# Side-chain substitutions in a minibinder against a ParB-like nuclease domain

A leucine in a loop of the target offered something besides its greasy side chain: a stretch of backbone available for hydrogen bonding. It belonged to a ParB-like nuclease domain-containing protein from Actinomycetes, and a 63-residue helical minibinder was modelled against it. All structures, and every verdict on whether binding rose, fell or held, came from computation rather than measurement.

Target sequence: MIELQLIDHDETDLEPDGFASSIQLVTPEVAVEILKQNEGNRKLDRATVEIYAGAMKRNEWRLSHQGIAIDQEGELLDGQHRLAAVVKSGKTVPMLVVRGVDRNSFSIVDTGKRRSASDSLRTIGAADVIHLAAALRYVHLCDTLPGDAAWSGHRARLTNDQILELHEKHPRMIECVRRARPVAGTIGIIASACASAIYLTRRSAPELDQEDWFNGVITGANLDEGDPRLRLRAFFLNARAQNGRRRMDAREHIAVYLKAWNGWVRGEKRQGLAFRKGESLPKPIEI

Starting binder: MTREEKAELVMGLKIWYNLSAEEVFESMKDPDGITQEEVIDILENGSPKEKAEAFRKFMDKYA

In silico complex, binder last:
Amino acid sequence: MIELQLIDHDETDLEPDGFASSIQLVTPEVAVEILKQNEGNRKLDRATVEIYAGAMKRNEWRLSHQGIAIDQEGELLDGQHRLAAVVKSGKTVPMLVVRGVDRNSFSIVDTGKRRSASDSLRTIGAADVIHLAAALRYVHLCDTLPGDAAWSGHRARLTNDQILELHEKHPRMIECVRRARPVAGTIGIIASACASAIYLTRRSAPELDQEDWFNGVITGANLDEGDPRLRLRAFFLNARAQNGRRRMDAREHIAVYLKAWNGWVRGEKRQGLAFRKGESLPKPIEI
Amino acid sequence: MTREEKAELVMGLKIWYNLSAEEVFESMKDPDGITQEEVIDILENGSPKEKAEAFRKFMDKYA
Repeated sequence: MIELQLIDHDETDLEPDGFASSIQLVTPEVAVEILKQNEGNRKLDRATVEIYAGAMKRNEWRLSHQGIAIDQEGELLDGQHRLAAVVKSGKTVPMLVVRGVDRNSFSIVDTGKRRSASDSLRTIGAADVIHLAAALRYVHLCDTLPGDAAWSGHRARLTNDQILELHEKHPRMIECVRRARPVAGTIGIIASACASAIYLTRRSAPELDQEDWFNGVITGANLDEGDPRLRLRAFFLNARAQNGRRRMDAREHIAVYLKAWNGWVRGEKRQGLAFRKGESLPKPIEI
Repeated sequence: MTREEKAELVMGLKIWYNLSAEEVFESMKDPDGITQEEVIDILENGSPKEKAEAFRKFMDKYA
């Protein structure tokens, strides 16, 4: 029997809600605690649970495109049959666990109809697809709503068909999603908000090489006091300790990122970072 | 019913049938006299190991 350790156990408990995706070893104990947070009225399907549990018992379970999606409030959006199978099998198995999913941007259940996804979506891992869908929605909202409009209500909601259409319109968003991972993992910005902000900056300044920006934000190394990259790190790392009860949403995360980015592009050294409720989204500097 | 048997049904109704804690209580209150406090205690205060075993036993017996 081969036991392959694919994840670092320390990562499962260190990240704040809504900011991480990781490969985790899922025990029956972890699975039952996640299952208690299940959303909706769906009854589990015995045949599906038995297929998965059998594969786990035979050591045939593989880490591939099969993951677990959990929303920003801790509710399970997808993966309940896989988690029930973990409990039934008694095995510990590796799974991709994606937290902080925006439920308004994500719909993977197609009761009564199965939409053939484009081949490009099938080659993208499940965690990346979830963040991609949210990032596409955020860029769409940035492009279609007034800068001071809230991202709530019917006008902020997109159907799966609209998301697929946006994916075709923005084929390079996946690159921004992947680039956002180390930023989100380091400073605690919402990954899909970060991906959206990166996309907006690349669109506004397509010839600007961003590697110095990313290196400074990710490492925090060799930065002078007042550097916008250092301010951005401090803002997100400190926001949780100081604001305890108020969570900032993806719109606010994008705004703060863009403020720091604009300051960096301008060469500014004394930029304070703040975002007040109701403030308009900044626009990235066009170059 | 023993506490262990209550836990099996509570976990099964909660997870397998995706019922709320109130719905679990309403389903079990008459035949066996489970209280709402007992339902909440099982769901919130039981150890993860105990809850996983209860749910596994539910699936083995009833699913």

In the starting model, binder Trp16 paired its backbone with that leucine, Leu44. The binder's fourth helix lay across target Pro28, Val32, Ala84 and Val87, and binder Lys51 and Asp60 formed salt bridges with target Glu33 and Lys88, respectively. Each mutant was built on the best design so far, called the template, and compared with it.

## E44K and K49R

E44K with K49R likely made the design a much looser binder than the template, which was kept. Binder Glu44 had no steady target contact, and Lys49 only grazed target Glu29. The mutant could not be placed reliably, and such marginal contacts did not explain the loss.

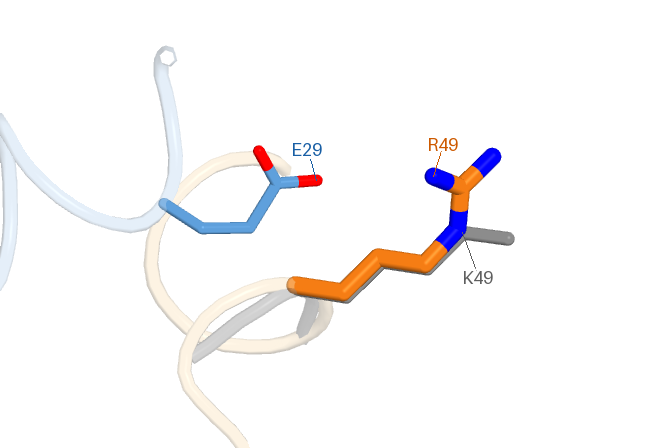
K49R overlaid on the template's pose near target Glu29, with the old side chain gray, the new one orange and target residues blue, as in all close-ups. In every panel, a dashed line is a polar contact in that particular model; the discussion ignores those that don't recur across predictions.

## E44Q and K49E

Relative to the template, E44Q with K49E greatly weakened the predicted association and was dropped. No dependable pose emerged. Binder Glu49 might have repelled target Glu29, but the previous mutant had kept a positive charge there and also fared badly. Both removed the charge of binder Glu44, which may have mattered indirectly.

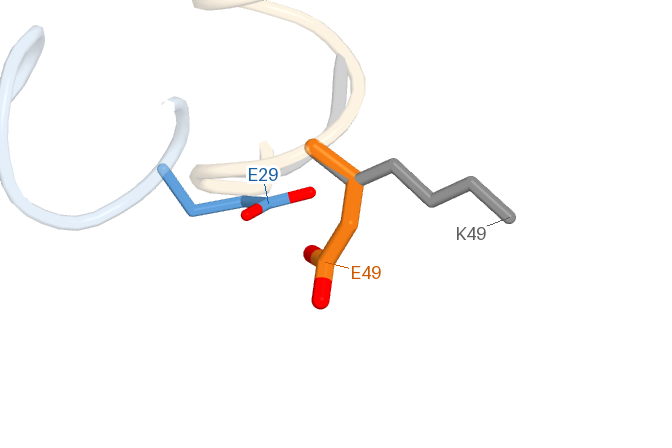
K49E beside target Glu29.

## W16Y and N18T

Upon W16Y and N18T, the complex was predicted to form far less readily, so the template stayed. Binder Trp16 had rested against the target's Lys43-to-Arg46 stretch and Val49, while Asn18 touched target Asn41. The mutant's position was uncertain. A smaller ring may have covered this surface poorly, though the threonine could also have been responsible.

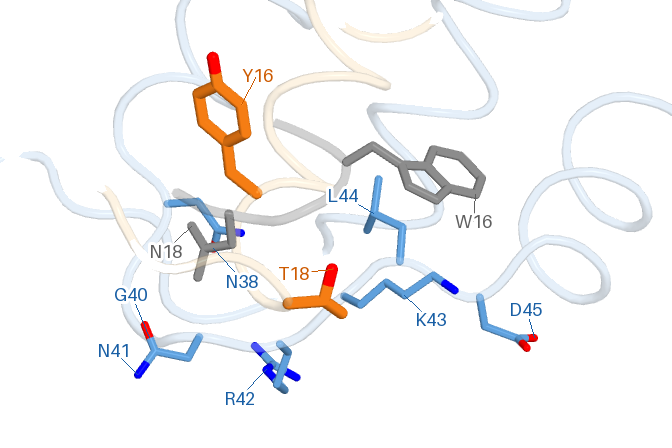
W16Y and N18T overlaid on the template's pose along target Asn38 and Gly40 to Asp45.

## N18G and A52V

N18G with A52V likely made the design a tighter binder, and this mutant became the template. Binder Gly18 traded the asparagine's contact with target Asn41 for a backbone hydrogen bond with Gly40. Binder Val52 kept the alanine's contacts with target Pro28 and Val32 and reached Glu29 as well.

Elsewhere, the backbone of binder Ile15 bonded to target Asn38, and binder Ser27 and Met28 met target Ala126. Binder Pro48 and Arg56 lost their packing against target Glu33 and Val87, respectively. Glycine's flexibility and valine's extra nonpolar surface were both plausible contributors.

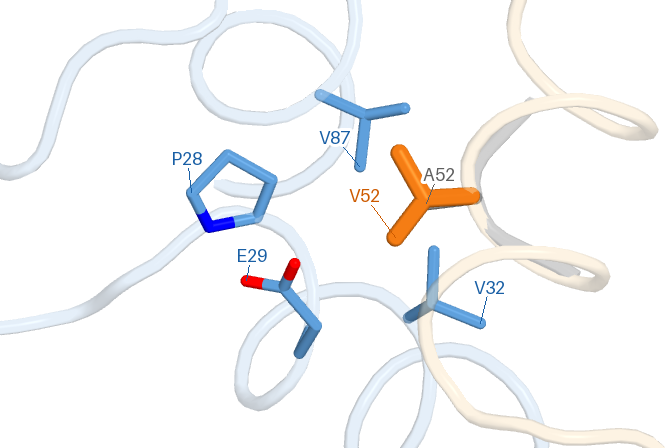
A52V among target Pro28, Glu29, Val32 and Val87, with the old binder overlaid on the new pose.

## Y17F and E23F

Y17F with E23F sharply weakened the modelled association relative to the template and was not kept. Binder Phe17 lay against target Lys43, as the tyrosine had. Binder Glu23 had formed a salt bridge with target Arg122, despite the nearby negative charge of target Asp119, whereas Phe23 made no lasting contact. The lost bridge was the visible cost, but the missing tyrosine hydroxyl may also have counted.

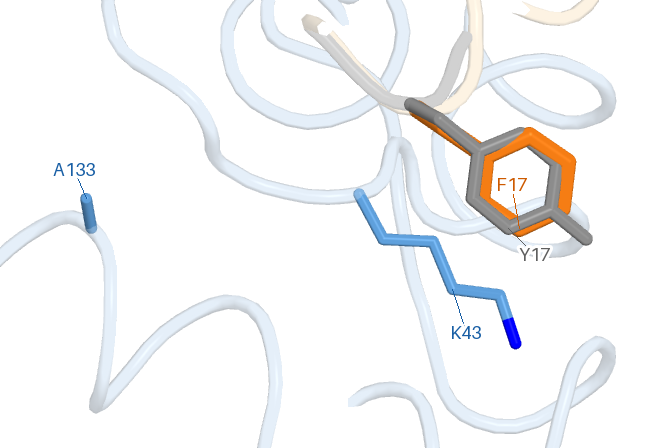
Y17F with target Lys43 and Ala133.

## I15V and Y17F

Upon I15V and Y17F, the complex was expected to form much less readily, and the template was retained. Binder Ile15 had packed against target Leu35, and Tyr17 against target Lys43. No trustworthy pose was found. Valine may have been too short to reach Leu35 well, although Y17F was common to this setback and the previous one.

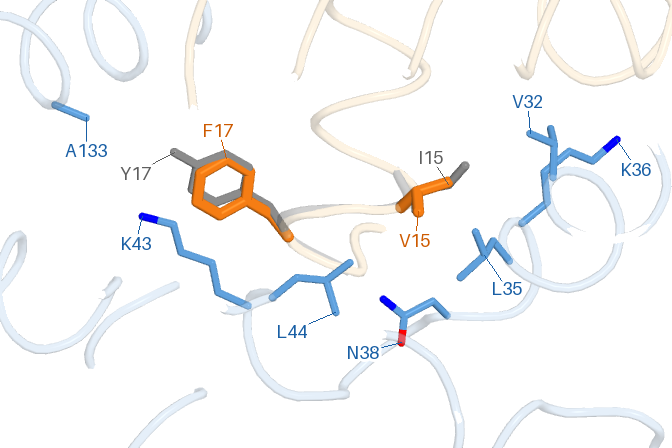
I15V and Y17F overlaid on the template's pose near target Val32, Leu35, Lys36, Asn38 and Lys43.

## G18T and V52D

G18T with V52D likely made the design a far looser binder, and both were discarded. The model did not settle on a binding mode. Aspartate at binder position 52 would have put a charge against nonpolar target Pro28 and Val32, close to acidic Glu29. Branched threonine may also have restricted the binder loop where Gly18 had bonded to target Gly40.

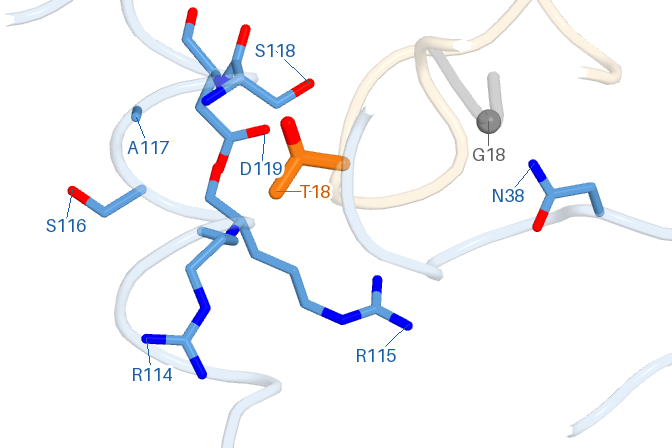
G18T overlaid on the template's pose near target Asn38 and Arg114 to Asp119.

## K51D and F55W

Relative to the template, K51D with F55W greatly weakened the computed association and was set aside. In the starting model, binder Lys51 had touched target Val32 and paired with Glu33, while Phe55 sat on target Ala84 and Val87. The mutant had no reliable pose. Aspartate probably turned attraction to Glu33 into repulsion, and tryptophan may have been too large for the phenylalanine's place.

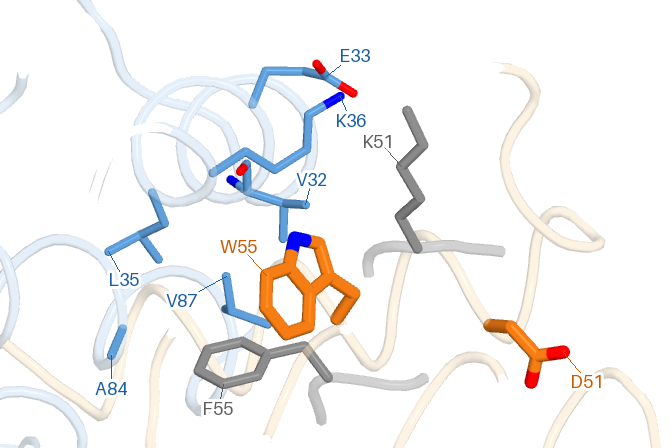
K51D and F55W overlaid on the template's pose among target Val32, Glu33, Leu35, Lys36, Ala84 and Val87.

## W16L and S27I

Upon W16L and S27I, the complex was predicted to form far less readily, leaving the template unchanged. The mutant's placement was unresolved. Leucine lacked the broad ring and the NH group that binder Trp16 presented around target Leu44. Isoleucine may separately have crowded the backbone hydrogen bond between binder Ser27 and target Ala126.

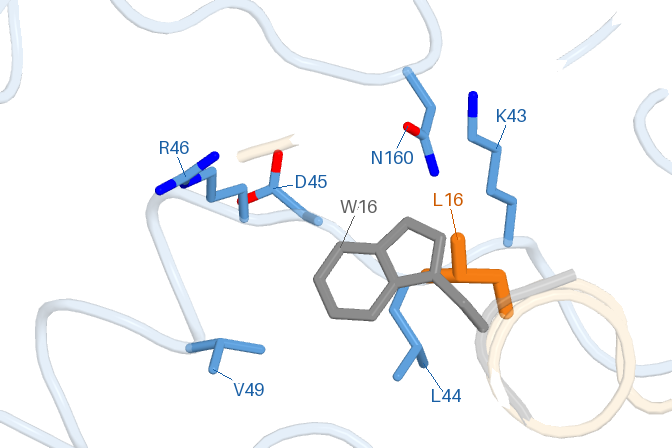
W16L overlaid on the template's pose beside target Lys43 to Arg46, Val49 and Asn160.

## P31Q and F55Y

P31Q with F55Y likely made the design a much looser binder, so neither was kept. Binder Pro31 had only brushed target Arg181, but it may have stiffened its own loop. Tyrosine at binder position 55 would have brought a hydroxyl toward nonpolar target Ala84 and Val87. With no credible pose, both explanations remained conjecture.

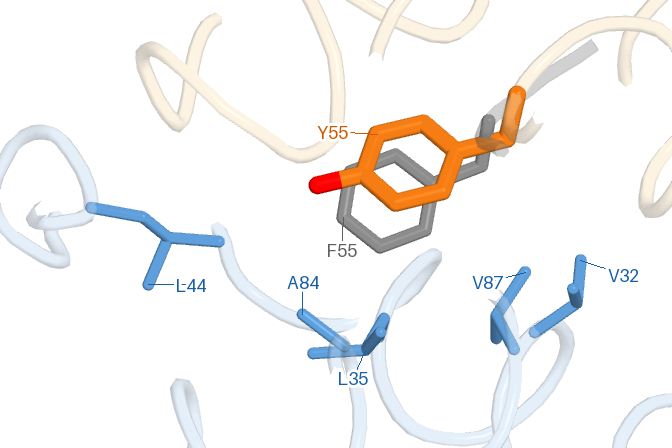
F55Y among target Val32, Leu35, Leu44, Ala84 and Val87.

## L19Y and D32Y

L19Y with D32Y strengthened the predicted association, and the pair was carried into the template. Binder Leu19 had only skimmed target Asn38, Glu39 and Ser118, whereas Tyr19 packed against Ala126. Binder Asp32 had hydrogen-bonded to the backbone of target Ala127; Tyr32 instead rested on that residue and bonded to His131.

Binder Tyr17 also gained target Val129 and Ile130, and the backbone of binder Lys61 bonded to target Tyr138. Binder Ser27 lost its backbone bond to target Ala126, and Met28 its packing there. Tyrosine's combination of ring and hydroxyl seemed to suit this partly polar surface, though neither substitution was tried alone.

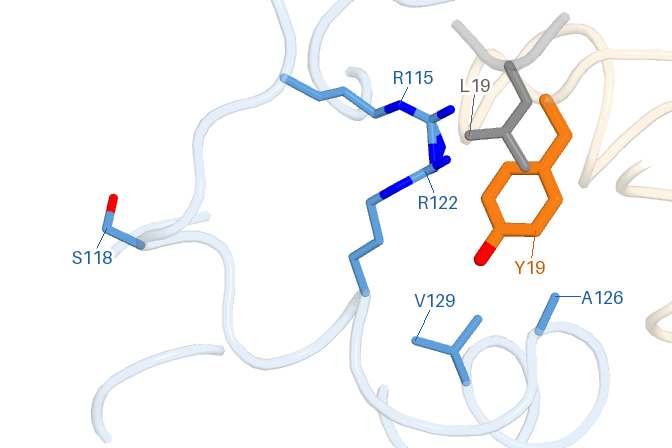
L19Y near target Arg115, Ser118, Arg122, Ala126 and Val129.

## M11L and I15W

Upon M11L and I15W, the complex was predicted to form more readily, and this mutant became the template. Binder Met11 had by then made only glancing contact with target Val32 and Lys36, and Leu11 made no steady contact. Binder Ile15 had packed on target Leu35, with a backbone bond to Asn38. Trp15 spread across target Val32, Leu35 and Lys36 and hydrogen-bonded to the Leu35 backbone.

Binder Phe55 also reached target Leu35, binder Pro48 regained target Glu33, and binder Lys14 switched its hydrogen bond from the backbone of target Lys36 to that of Asn38. Binder Gly18 and Leu43 lost their bonds to target Gly40 and Lys36, respectively. The contacts suggested that the large indole filled space left open by isoleucine, although a contribution from M11L could not be excluded.

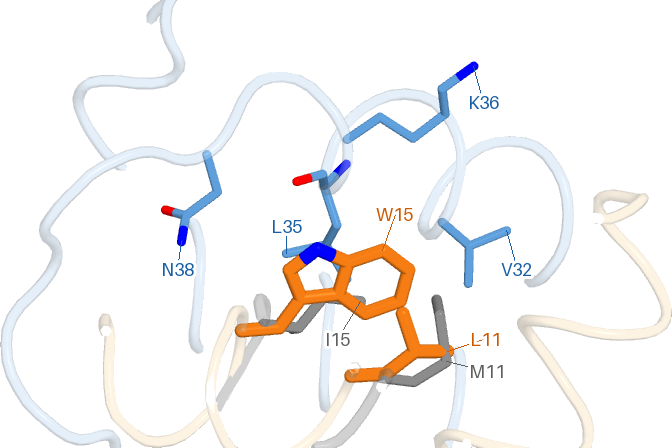
I15W and M11L beside target Val32, Leu35, Lys36 and Asn38.

## E44Q and F58M

E44Q with F58M likely made the design a far looser binder than the template, which was retained. Binder Glu44 had lightly touched target Lys36, and Phe58 had packed against target Ile130. The mutant could not be positioned with confidence. Flexible methionine may have been a poor replacement for the flat ring, but every earlier mutant lacking Glu44 had also done badly.

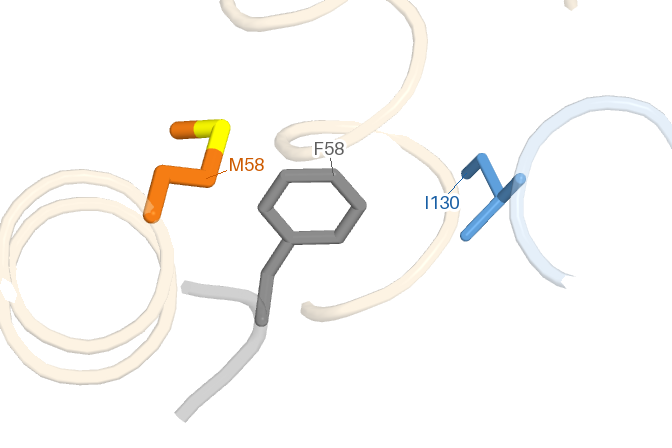
F58M overlaid on the template's pose next to target Ile130.

## L43A and F58M

Relative to the template, L43A with F58M markedly weakened the modelled association and was rejected. Again no dependable pose emerged. The recurrence of F58M added suspicion that target Ile130 favored an aromatic partner. However, binder Leu43, though only at the fringe of target Lys36, may have supported the binder's own core in a way alanine could not.

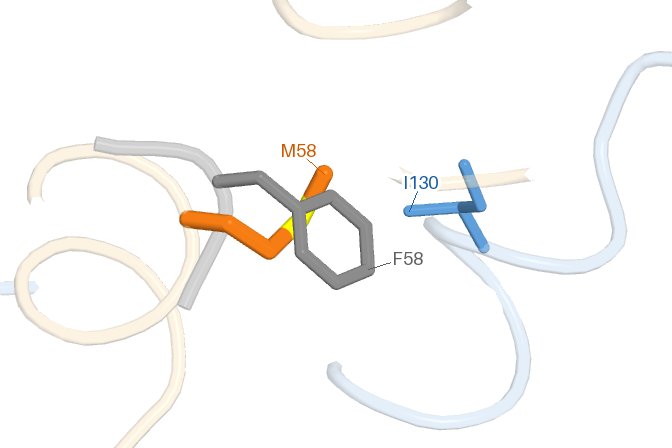
F58M, from the L43A mutant, overlaid on the template's pose beside target Ile130.

## W16Y and A63I

Upon W16Y and A63I, the complex was expected to form much less readily, and the template stood. Binder Tyr16 kept the backbone pairing and packing with target Leu44 and bonded to the backbone of Arg46, but lost the tryptophan's packing against Arg46 and Val49. Binder Ile63 kept the alanine's backbone bond to target Arg46 and added packing there, while binder Lys61 lost its bond to target Tyr138. As with the earlier replacements of Trp16, reduced coverage was a plausible cause, though not an isolated one.

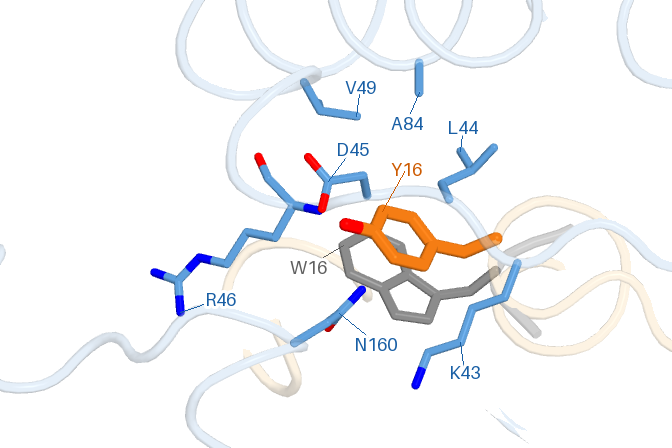
W16Y with target Lys43 to Arg46, Val49, Ala84 and Asn160.

## K14R and V52Y

K14R with V52Y likely made the design a much looser binder, and neither was adopted. Binder Lys14 had hydrogen-bonded with target Asn38 and formed a salt bridge with Glu39. The mutant's pose was indeterminate. Arginine preserved the charge but changed its geometry, while tyrosine probably overfilled the space binder Val52 had occupied against target Pro28, Glu29 and Val32.

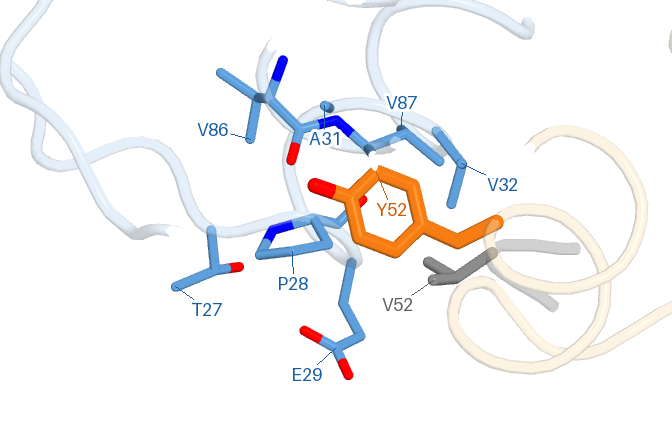
V52Y overlaid on the template's pose near target Thr27 to Glu29, Ala31, Val32, Val86 and Val87.

## L13E and V52W

L13E with V52W greatly weakened the predicted association, so the template was kept. No convincing placement was found. Glutamate would have put a charge where binder Leu13 had met nonpolar target Ile130. Tryptophan at binder position 52, like tyrosine, may have been too bulky beside target Pro28 and Val32.

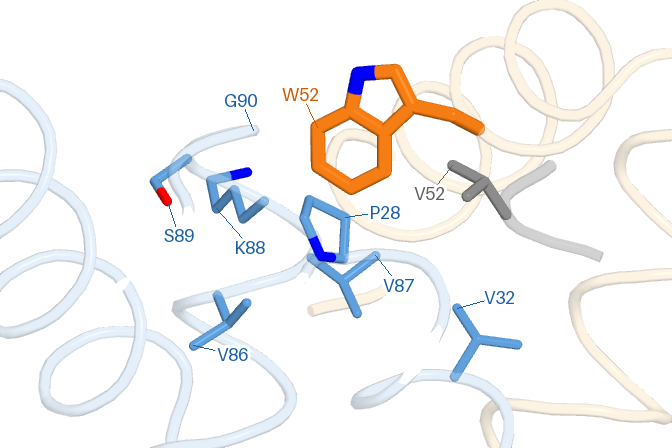
V52W near target Pro28, Val32 and Val86 to Gly90.

## The resulting design

The best design overall carried M11L, I15W, N18G, L19Y, D32Y and A52V. It was predicted to bind far better than the starting design, with a confidently modelled interface.

Final binder: MTREEKAELVLGLKWWYGYSAEEVFESMKDPYGITQEEVIDILENGSPKEKVEAFRKFMDKYA

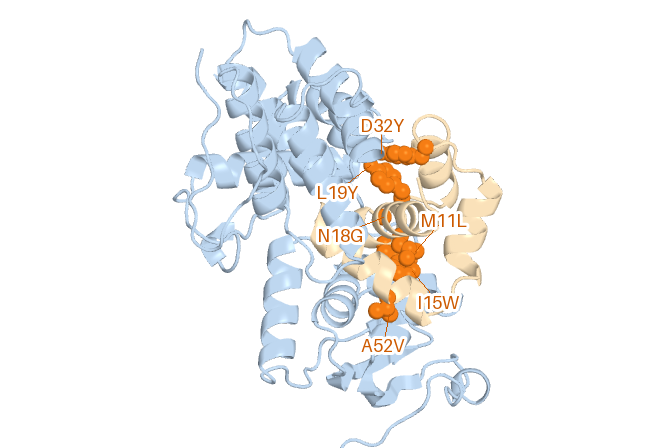
The whole final complex, with the target pale blue, the binder pale orange and side chains that differ from the start as orange spheres.

## What the predictions favored for this target

The predictions favored large aromatic side chains at the end of the binder's first helix. Trp15 covered target Val32, Leu35 and Lys36; Trp16 paired with the Leu44 backbone and lay against Arg46 and Val49; and Tyr17 spanned Lys43, Val129 and Ile130. Glycine was the preferred residue at the adjoining binder position 18.

Along the binder's fourth helix, they favored closely fitted nonpolar groups: a compact valine at position 52 against target Pro28 and Val32, and phenylalanine at 55 against Leu35, Ala84 and Val87, with Met59 alongside. Target Ile130 was covered by binder Leu9, Leu13, Phe58 and Tyr62.

Around these patches, the favored design placed binder Tyr19 against target Arg122 and hydrogen-bonded binder Tyr32 to target His131. Salt bridges joined binder Lys14 to target Glu39, binder Glu23 to target Arg122, and binder Asp60 to target Lys88.

The predictions argued against smaller residues at binder positions 15 and 16, threonine at 18, aromatic bulk at 52, a larger or more polar ring at 55, loss of the ring at 17's hydroxyl-bearing tyrosine to plain phenylalanine, methionine at 58, and acids at 13, 51 or 52. Replacing binder Glu44 also went badly despite its slight contact. Because all substitutions came in pairs, each of these preferences remained an inference about a single position.